# Designing a minibinder against a bacterial SpoVG family protein

A phenylalanine on one of the target's strands offers its flat, oily ring to the binding site, in a stretch of sequence dotted with leucines and positively charged arginines. The target is a bacterial SpoVG family protein, and the binder is a 76-residue miniprotein with two helices.

Target sequence: MVVKIVPNDKANPPGKLADAELHFNDGVLDGLKLIGFAVWERRSGSGRNVTFPARQYSVNGERRSFALLRPIADAASQERVRDLVLQAYAEYEETATEAAS

Starting binder sequence: SIPVDREFLRFLADHLRVALRDERRFGREVLEEMRRARDGDDPDERERRIREFERDIRENLDFMRRVLDRLEAALA

The two are predicted to dock like this:
């Protein structure tokens, strides 16, 4: 599995650093990808957060969302997936910082 | 690359079971709102949007079911 980072180079939405995708390239999930993760900068400046995939739709011009991949009752498994995404972003950021210097 | 172990597959399977159930309920709720809504006065366009949403939901449910079946077989 590879975590692909798609940086958000736009001013909006505020605080969004990147989108993230999980790409499966072997095993039982081979050829699948899970899209819709996002990496956010916390307003407090105390680190980063990851949002999980959610479905969005519109009714009468009102936007609504529904989580496609919700945190399960097992908080440890949720933290593991979150840490995988955050680690991938940190590695991306390190490479992007070197290219800019 | 990051290895995909049995614990991750179980996490994803558990997640998909909940998501599949919630998608069915969610699809019904949205369709109910679309049928009550008066988005302009074009009933043909409204019916088209409803049919497209129904198809999208059905295809998504079928896809999630297939992925869940693969995960459950691997975890057996």
């Amino acid at each position: 599995m590879v975590v692909k980072i798609v940086p958000n180079d736009k001013a909006n939405p505020p605080g969004k650093l990147a989108d993230a995708e999980l790409h499966f390239n072997d095993g039982v999930l081979d050829g699948l990808k899970l899209i819709g993760f996002a990496v956010w900068e916390r307003r407090s400046g105390s680190g980063r957060n990851v949002t999980f995939p959610a479905r969005q739709y519109s009714v009468n011009g009102e936007r609504r969302s529904f989580a496609l991949l919700r945190p399960i009752a097992d908080a440890a498994s949720q933290e593991r997936v979150r840490d995988l995404v955050l680690q991938a972003y940190a590695e991306y950021e390190e490479t992007a910082t070197e290219a800019a210097s | 690359s990051i290895p995909v172990d049995r614990e991750f597959l179980r996490f994803l399977a558990d997640h998909l079971r909940v998501a599949l159930r919630d998608e069915r309920r969610f699809g019904r709720e949205v369709l109910e709102e679309m049928r009550r809504a008066r988005d302009g006065d074009d009933p043909d366009e409204r019916e088209r949007r409803i049919r497209e949403f129904e198809r999208d939901i059905r295809e998504n449910l079928d896809f999630m079911r297939r992925v869940l079946d693969r995960l459950e077989a691997a975890l057996a």

All structures here are computed, and each effect on binding comes from a calculated interface score rather than an experiment. Every mutation is in the binder, and each variant is built on, and compared with, the best design so far.

1. E23→N in the first helix is paired with M64→Y in the second. E23 forms a salt bridge with target R55, while M64 has no lasting contact with the target. The variant is predicted to bind far better and becomes the best design so far. N23 rests against target F66 and hydrogen-bonds to the backbone of A67 and L68, and Y64 reaches target L69. An amide can both donate and accept hydrogen bonds, which probably suits exposed backbone, while tyrosine adds a broad packing surface. The gain belongs to the pair, and both mutations carry forward.

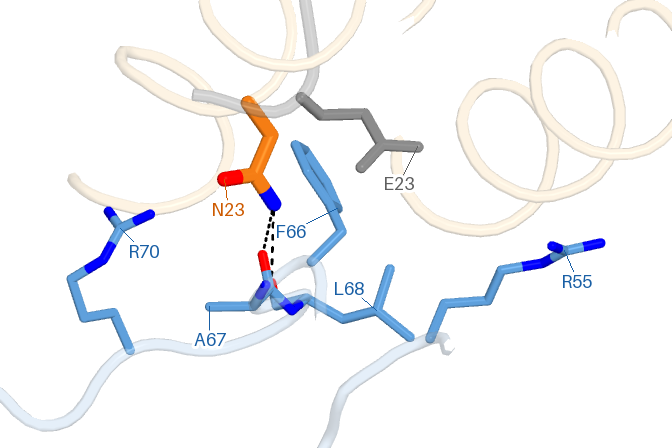
E23→N near target R55, F66, A67 and L68, with the old side chain in gray, the new one in orange and target residues in blue. Dashes in these pictures mark polar contacts in a single prediction; a bond that most other predictions lack is treated as absent in the text.

2. H15→Y comes with E52→L. H15, in the first helix, lies against target P71 and I72 and hydrogen-bonds to the I72 backbone; E52, in the second, only grazes target R55. Computed binding goes down, and neither mutation is kept. Y15 meets target F52, L69, R70 and I72 without the hydrogen bond, and L52 makes no consistent contact. Salt bridges to target R70 and R80 disappear, suggesting that the larger ring may shift how the binder sits.

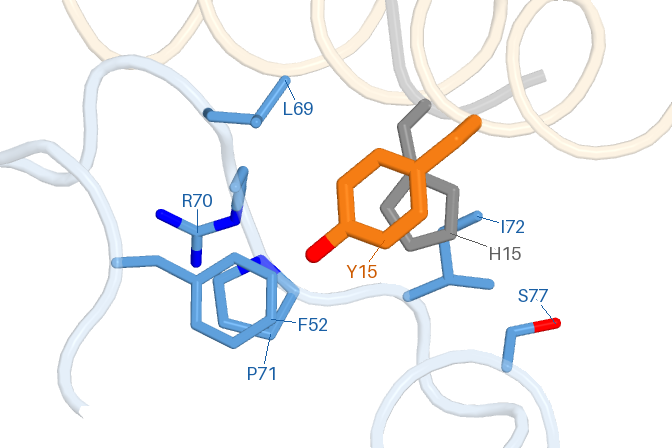
H15→Y among target F52, L69, R70, P71 and I72.

3. H15→V alone replaces the same histidine, with its packing against target P71 and I72 and its backbone hydrogen bond. This is predicted to be advantageous, and V15 joins the best design so far. The valine sits against target L69 and I72, while binder F8 gains contact with target V81, and binder F11 with target I72 and Q78. A compact nonpolar residue seems to let the helix settle, outweighing the loss of the hydrogen bond and of salt bridges from binder E7 and D22.

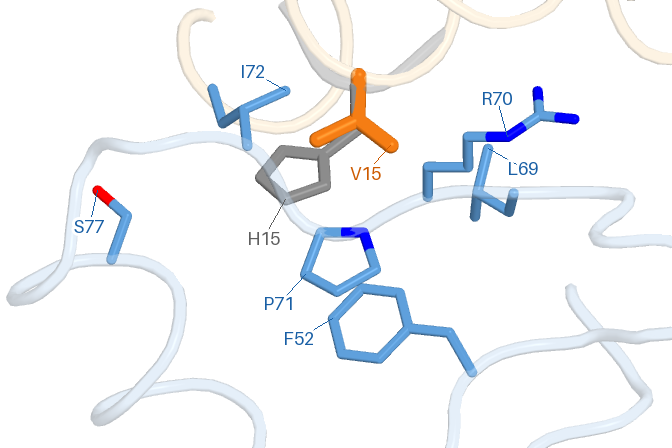
H15→V beside target L69, P71 and I72.

4. R49→P and N60→D both alter the second helix, where R49 brushes target S58 and N60 leans on target L68. The result is inferior by the score and is set aside. D60 keeps the leucine contact and adds a salt bridge to target R55, but binder F53 loses its packing on that arginine. P49 has no stable target contact. Proline may strain the helix, or the new charge may be costly; this pair cannot separate the two.

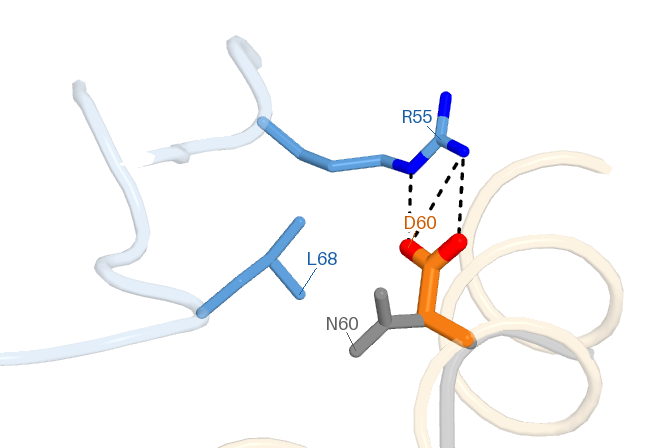
Binder mutation N60→D with target R55 and L68.

5. S1→V changes the binder's first residue, which lightly touches target M1, V2 and N25. The variant is predicted to bind worse, so serine stays. V1 only skims target M1 and V2, and the contacts offer no clear explanation.

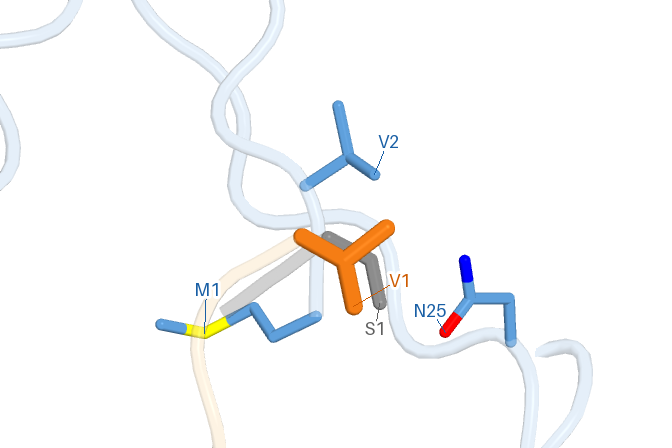
S1→V near target M1, V2 and N25.

6. V30→G removes a first-helix side chain that sits against target Y57 and F66. Computed binding goes down sharply, and the variant is dropped. G30 scarcely reaches target Y57 and no longer meets F66, and new contacts elsewhere do not compensate. Valine probably fills a useful space beside these aromatic rings, and glycine's flexibility may also weaken the helix.

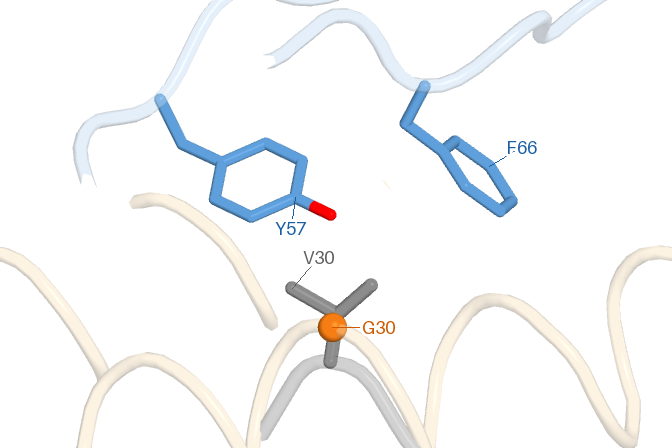
V30→G beside target Y57 and F66.

7. D39→H changes a residue in the loop between the binder's helices that has only faint contact with target N60. The mutation is predicted to be tolerated, with essentially no change, and is not adopted. H39 packs against target N60 and makes a backbone hydrogen bond to it. Extra contact from this loop position apparently adds little.

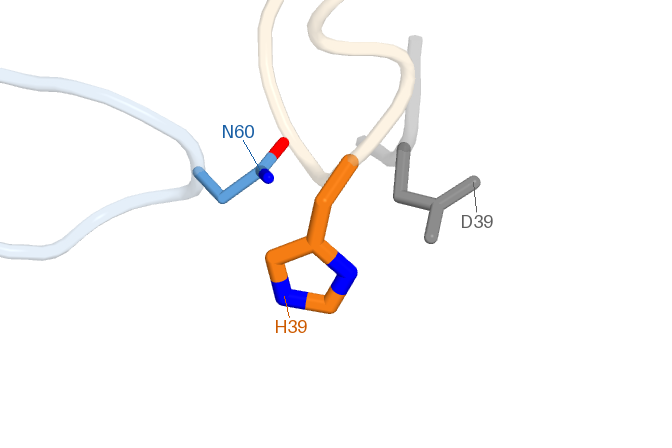
D39→H next to target N60.

8. S1→K and D5→E modify the binder's opening loop. S1 is in glancing contact with target M1, V2 and N25, and D5 forms a salt bridge with target R80. Together they are predicted to be damaging, and neither is retained. K1 makes a backbone-to-backbone hydrogen bond with target M1, but E5 hardly engages target R80. The salt bridge may depend on aspartate's shorter reach, although position 1 could also contribute, as it does in variant 5.

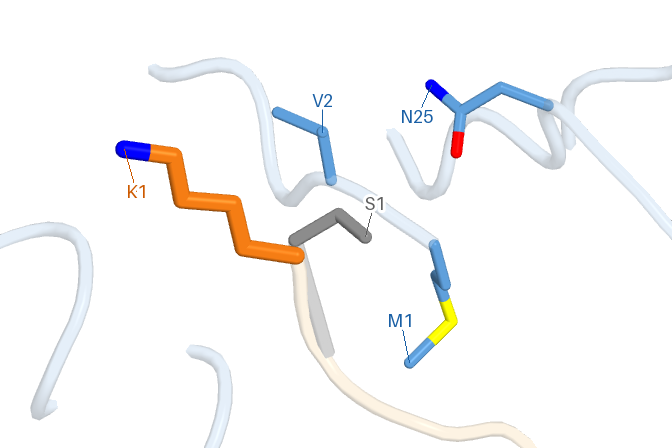
S1→K with target M1, V2 and N25.

9. I2→F is combined with N23→E, a return to the starting residue there. I2 packs against target M1 and L84 and pairs with the M1 backbone. N23 touches target F66 and hydrogen-bonds to R70 and the backbone of A67 and L68. This variant is far inferior by the score and is discarded. F2 preserves the isoleucine's contacts, whereas E23 keeps only the packing on target F66. The lost hydrogen bonds are a likely cause, since a carboxylate cannot donate as an amide does, though a cost from the bulkier F2 remains possible.

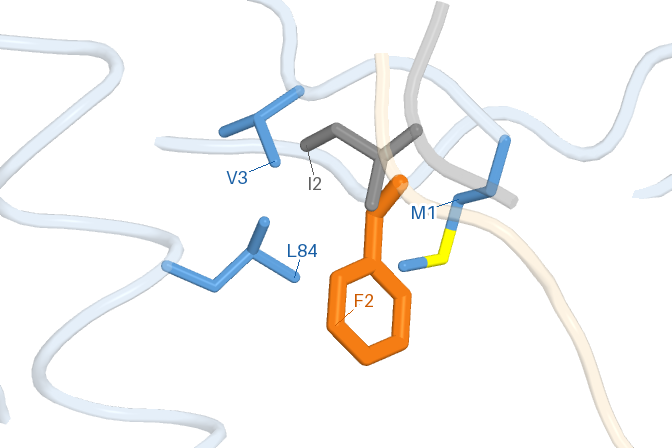
I2→F near target M1, V3 and L84.

10. A37→G trims a residue in the connecting loop that just reaches target V59 and N60. The variant is predicted to bind much worse, so alanine remains. G37 retains only a faint touch on target N60. Farther away, binder N23 loses its hydrogen bonds to target A67 and R70, and binder F26 comes off target R70. A looser loop may change how the first helix lies along the target.

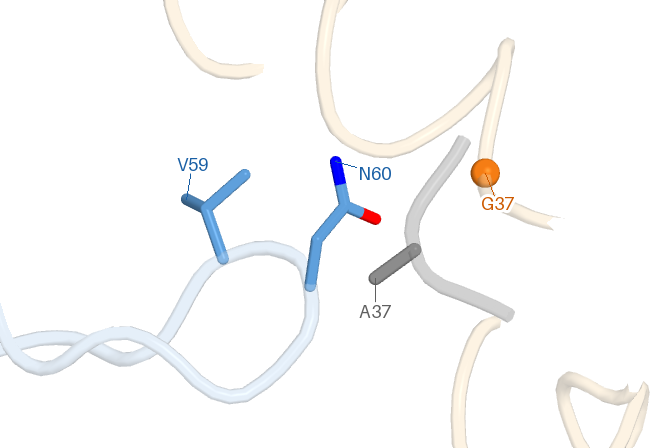
A37→G beside target V59 and N60.

11. F26→E puts an acid in place of a first-helix ring that rests on target F66 and R70. Computed binding holds about level, and the design keeps F26. E26 still contacts target F66 and now forms a salt bridge with R70, so charge pairing plausibly makes up for the lost aromatic packing.

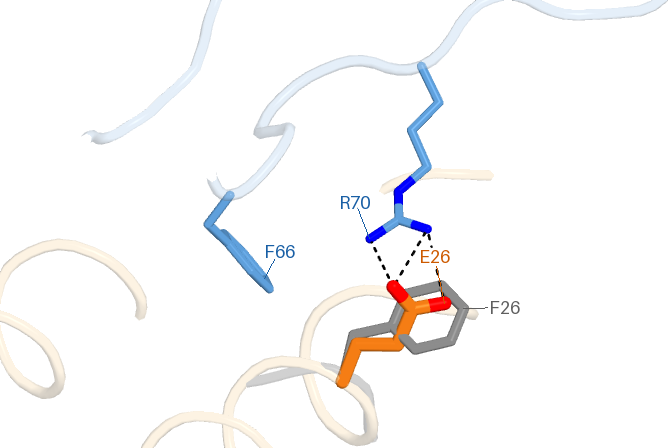
F26→E with target F66 and R70.

12. F63→Q and R70→W change the second helix. F63 skims target L32, K33 and L34, while binder R70 hydrogen-bonds to the backbone of target D30 and lies along L32. The pair is predicted to be strongly damaging and is not kept. Q63 hydrogen-bonds to the backbone of target G31 and K33, and W70 presses on target F24 and L32. Meanwhile, binder V4 and F8 lose contact with target F24. The tryptophan may be displacing useful packing, though its effect cannot be separated from the glutamine's.

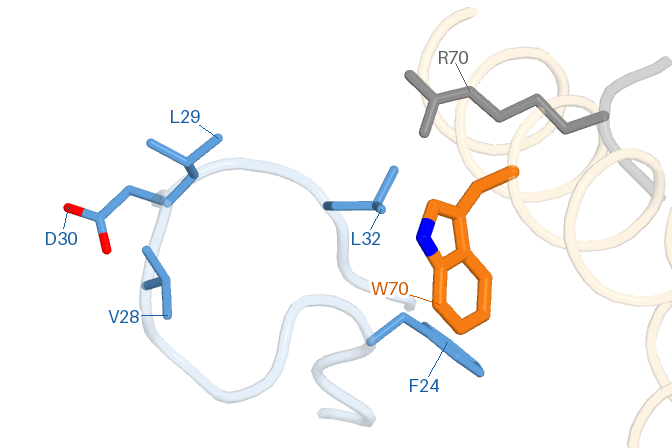
Binder mutation R70→W among target F24, V28, L29, D30 and L32.

13. V30→G appears with D56→E. V30 lies against target Y57 and F66, and D56, in the second helix, has a salt bridge to target R55. Computed binding goes down steeply, and both mutations are left behind. E56 maintains the bridge and adds packing on that arginine, but G30 is left with marginal contact to target Y57. Given variant 6, the glycine is probably enough to explain the drop, and the longer acid does not rescue it.

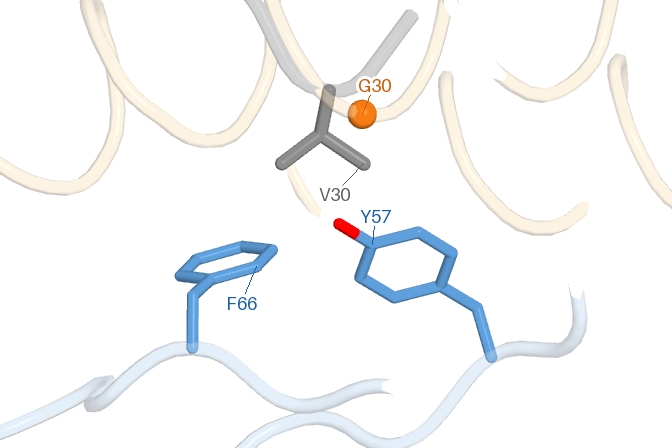
V30→G, made alongside D56→E, near target Y57 and F66.

14. P3→E replaces an opening-loop proline that only brushes target R80. The score is about the same, and the mutation is not carried forward. E3 also only brushes the arginine, a reminder that placing opposite charges near each other does not ensure a salt bridge.

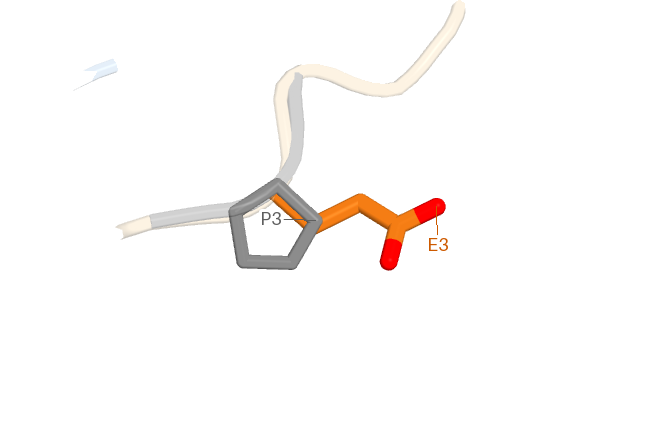
P3→E, with no target residue close enough to be drawn.

15. L12→F and D56→Y put an aromatic ring on each helix. L12 contacts target F24, and D56 pairs with the charge of target R55. The variant is predicted to bind far worse and is dropped. F12 meets target L29 and L34 instead of F24, while Y56 lies against target R55 and L68 with no salt bridge. Either the rearranged hydrophobic packing or the missing charge pair could be responsible.

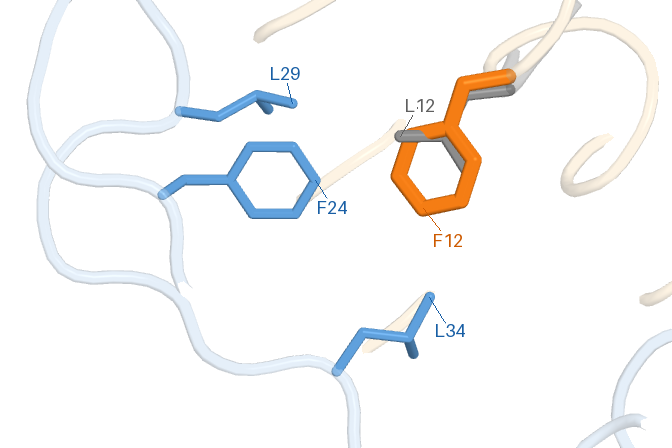
L12→F among target F24, L29 and L34.

16. G27→Y and V30→F enlarge neighboring positions on the first helix. G27 hardly touches target F66, and V30 fits against target Y57 and F66. By the score the combination is inferior, so it is not adopted. Y27 packs against target F66, and F30 spreads across target Y57, V59, R64 and F66. However, binder N23 loses its hydrogen bond to target A67, and binder M34 and F53 lose packing on target Y57 and R55, respectively. The added bulk may prop the surfaces apart.

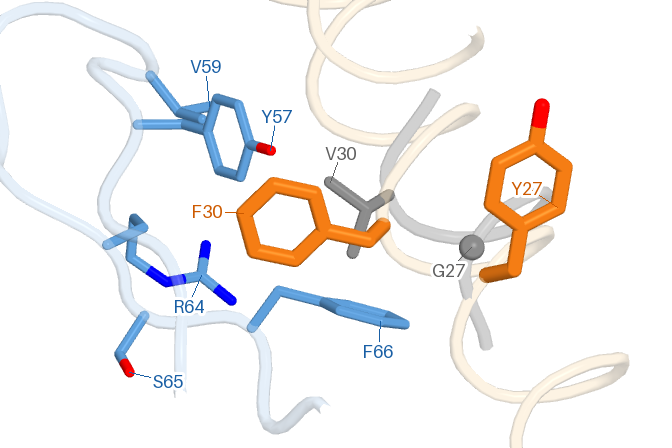
V30→F and G27→Y near target Y57, V59, R64 and F66.

17. A19→Y in the first helix accompanies D39→S in the connecting loop. A19 grazes target L68 and L69, and D39 grazes target N60. The pair is predicted to be highly damaging and is discarded. Y19 reaches target L68, S39 has no persistent contact, and binder N23 loses its hydrogen bonds to target A67, L68 and R70. A plausible reading is that tyrosine, a helical turn from the asparagine, holds it away from its partners, though the serine's share is unknown.

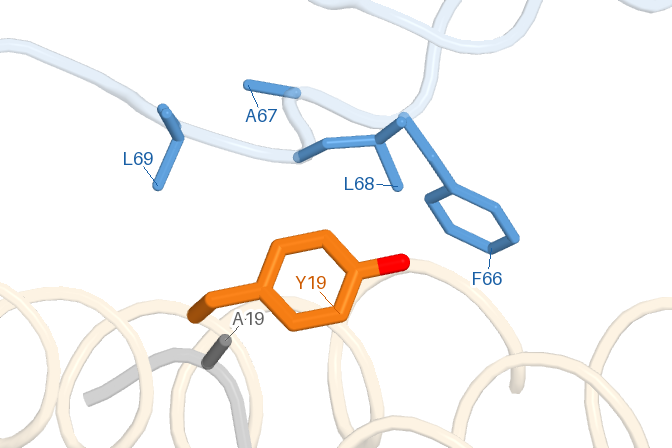
A19→Y beside target F66, A67, L68 and L69.

18. F26→M is made together with A37→V. F26 lies on target F66 and R70, and A37 lightly meets target V59 and N60. The combination is predicted to be tolerated, without a gain, and the best design so far stands. M26 retains only target F66, while V37 packs more fully against target V59 and N60. Both mutations may be neutral, or their effects may cancel.

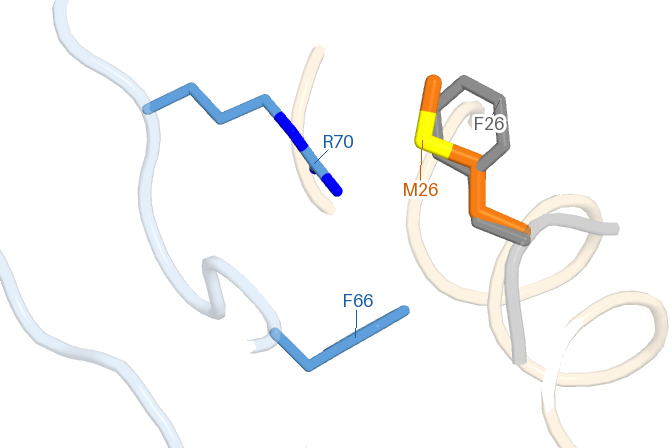
F26→M with target F66 and R70.

19. N60→D alone swaps an amide for an acid where the binder's second helix rests on target L68. Computed binding goes down, so asparagine stays. As in variant 4, D60 keeps the leucine contact and gains a salt bridge to target R55, but here the loss occurs without any proline mutation. Drawing a charged group out of water and placing it beside a leucine may cost more than the bridge returns.

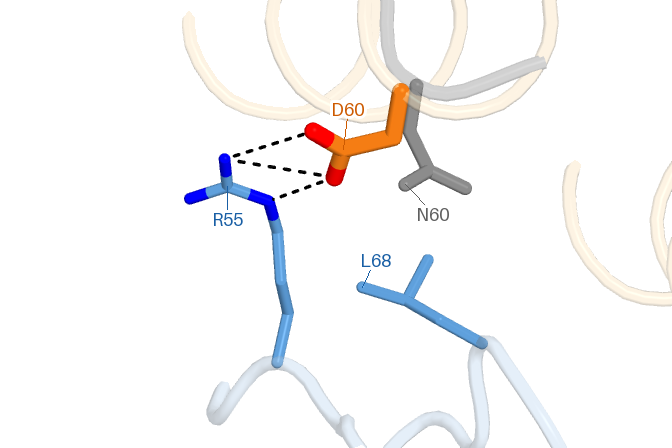
Binder mutation N60→D on its own, near target R55 and L68.

The best design overall is variant 3, which carries H15→V, E23→N and M64→Y. It is predicted to bind far better than the starting design, and its interface is modelled with confidence.

Final binder sequence: SIPVDREFLRFLADVLRVALRDNRRFGREVLEEMRRARDGDDPDERERRIREFERDIRENLDFYRRVLDRLEAALA

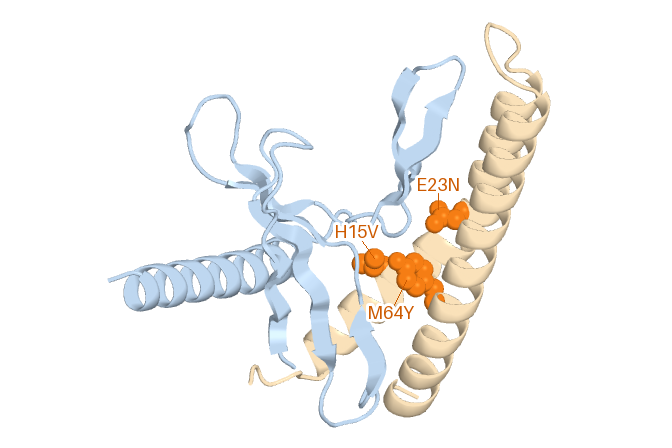
The whole final complex, with the target in pale blue, the binder in pale orange and side chains that differ from the start as orange spheres.

Along the target's stretch from F66 to I72, the predictions favor a close fit that combines backbone hydrogen bonds with nonpolar packing. On the binder, that means a compact hydrophobic residue at 15, and asparagine at 23 together with tyrosine at 64. They also favor valine at binder position 30 against target Y57 and F66, and a neutral amide at binder position 60 beside target L68.

The favored design also covers the target's hydrophobic surface around M1, F24, L29, V81 and L84 using binder I2, V4, F8, L9, F11 and L12. Binder aspartates at 5 and 56 pair with target R80 and R55, although none of these supporting positions is tested alone. There is more latitude at binder positions 3, 26 and 39.

The predictions argue against glycine at binder positions 30 and 37, aspartate at 60 and valine at 1. Large aromatics at 2, 12, 15, 19, 27, 30, 56 or 70 also call for caution, though that evidence comes entirely from paired mutations. Several variants gain contacts and still lose computed binding, so the predictions favor side chains that fit the available space while preserving the interactions around them.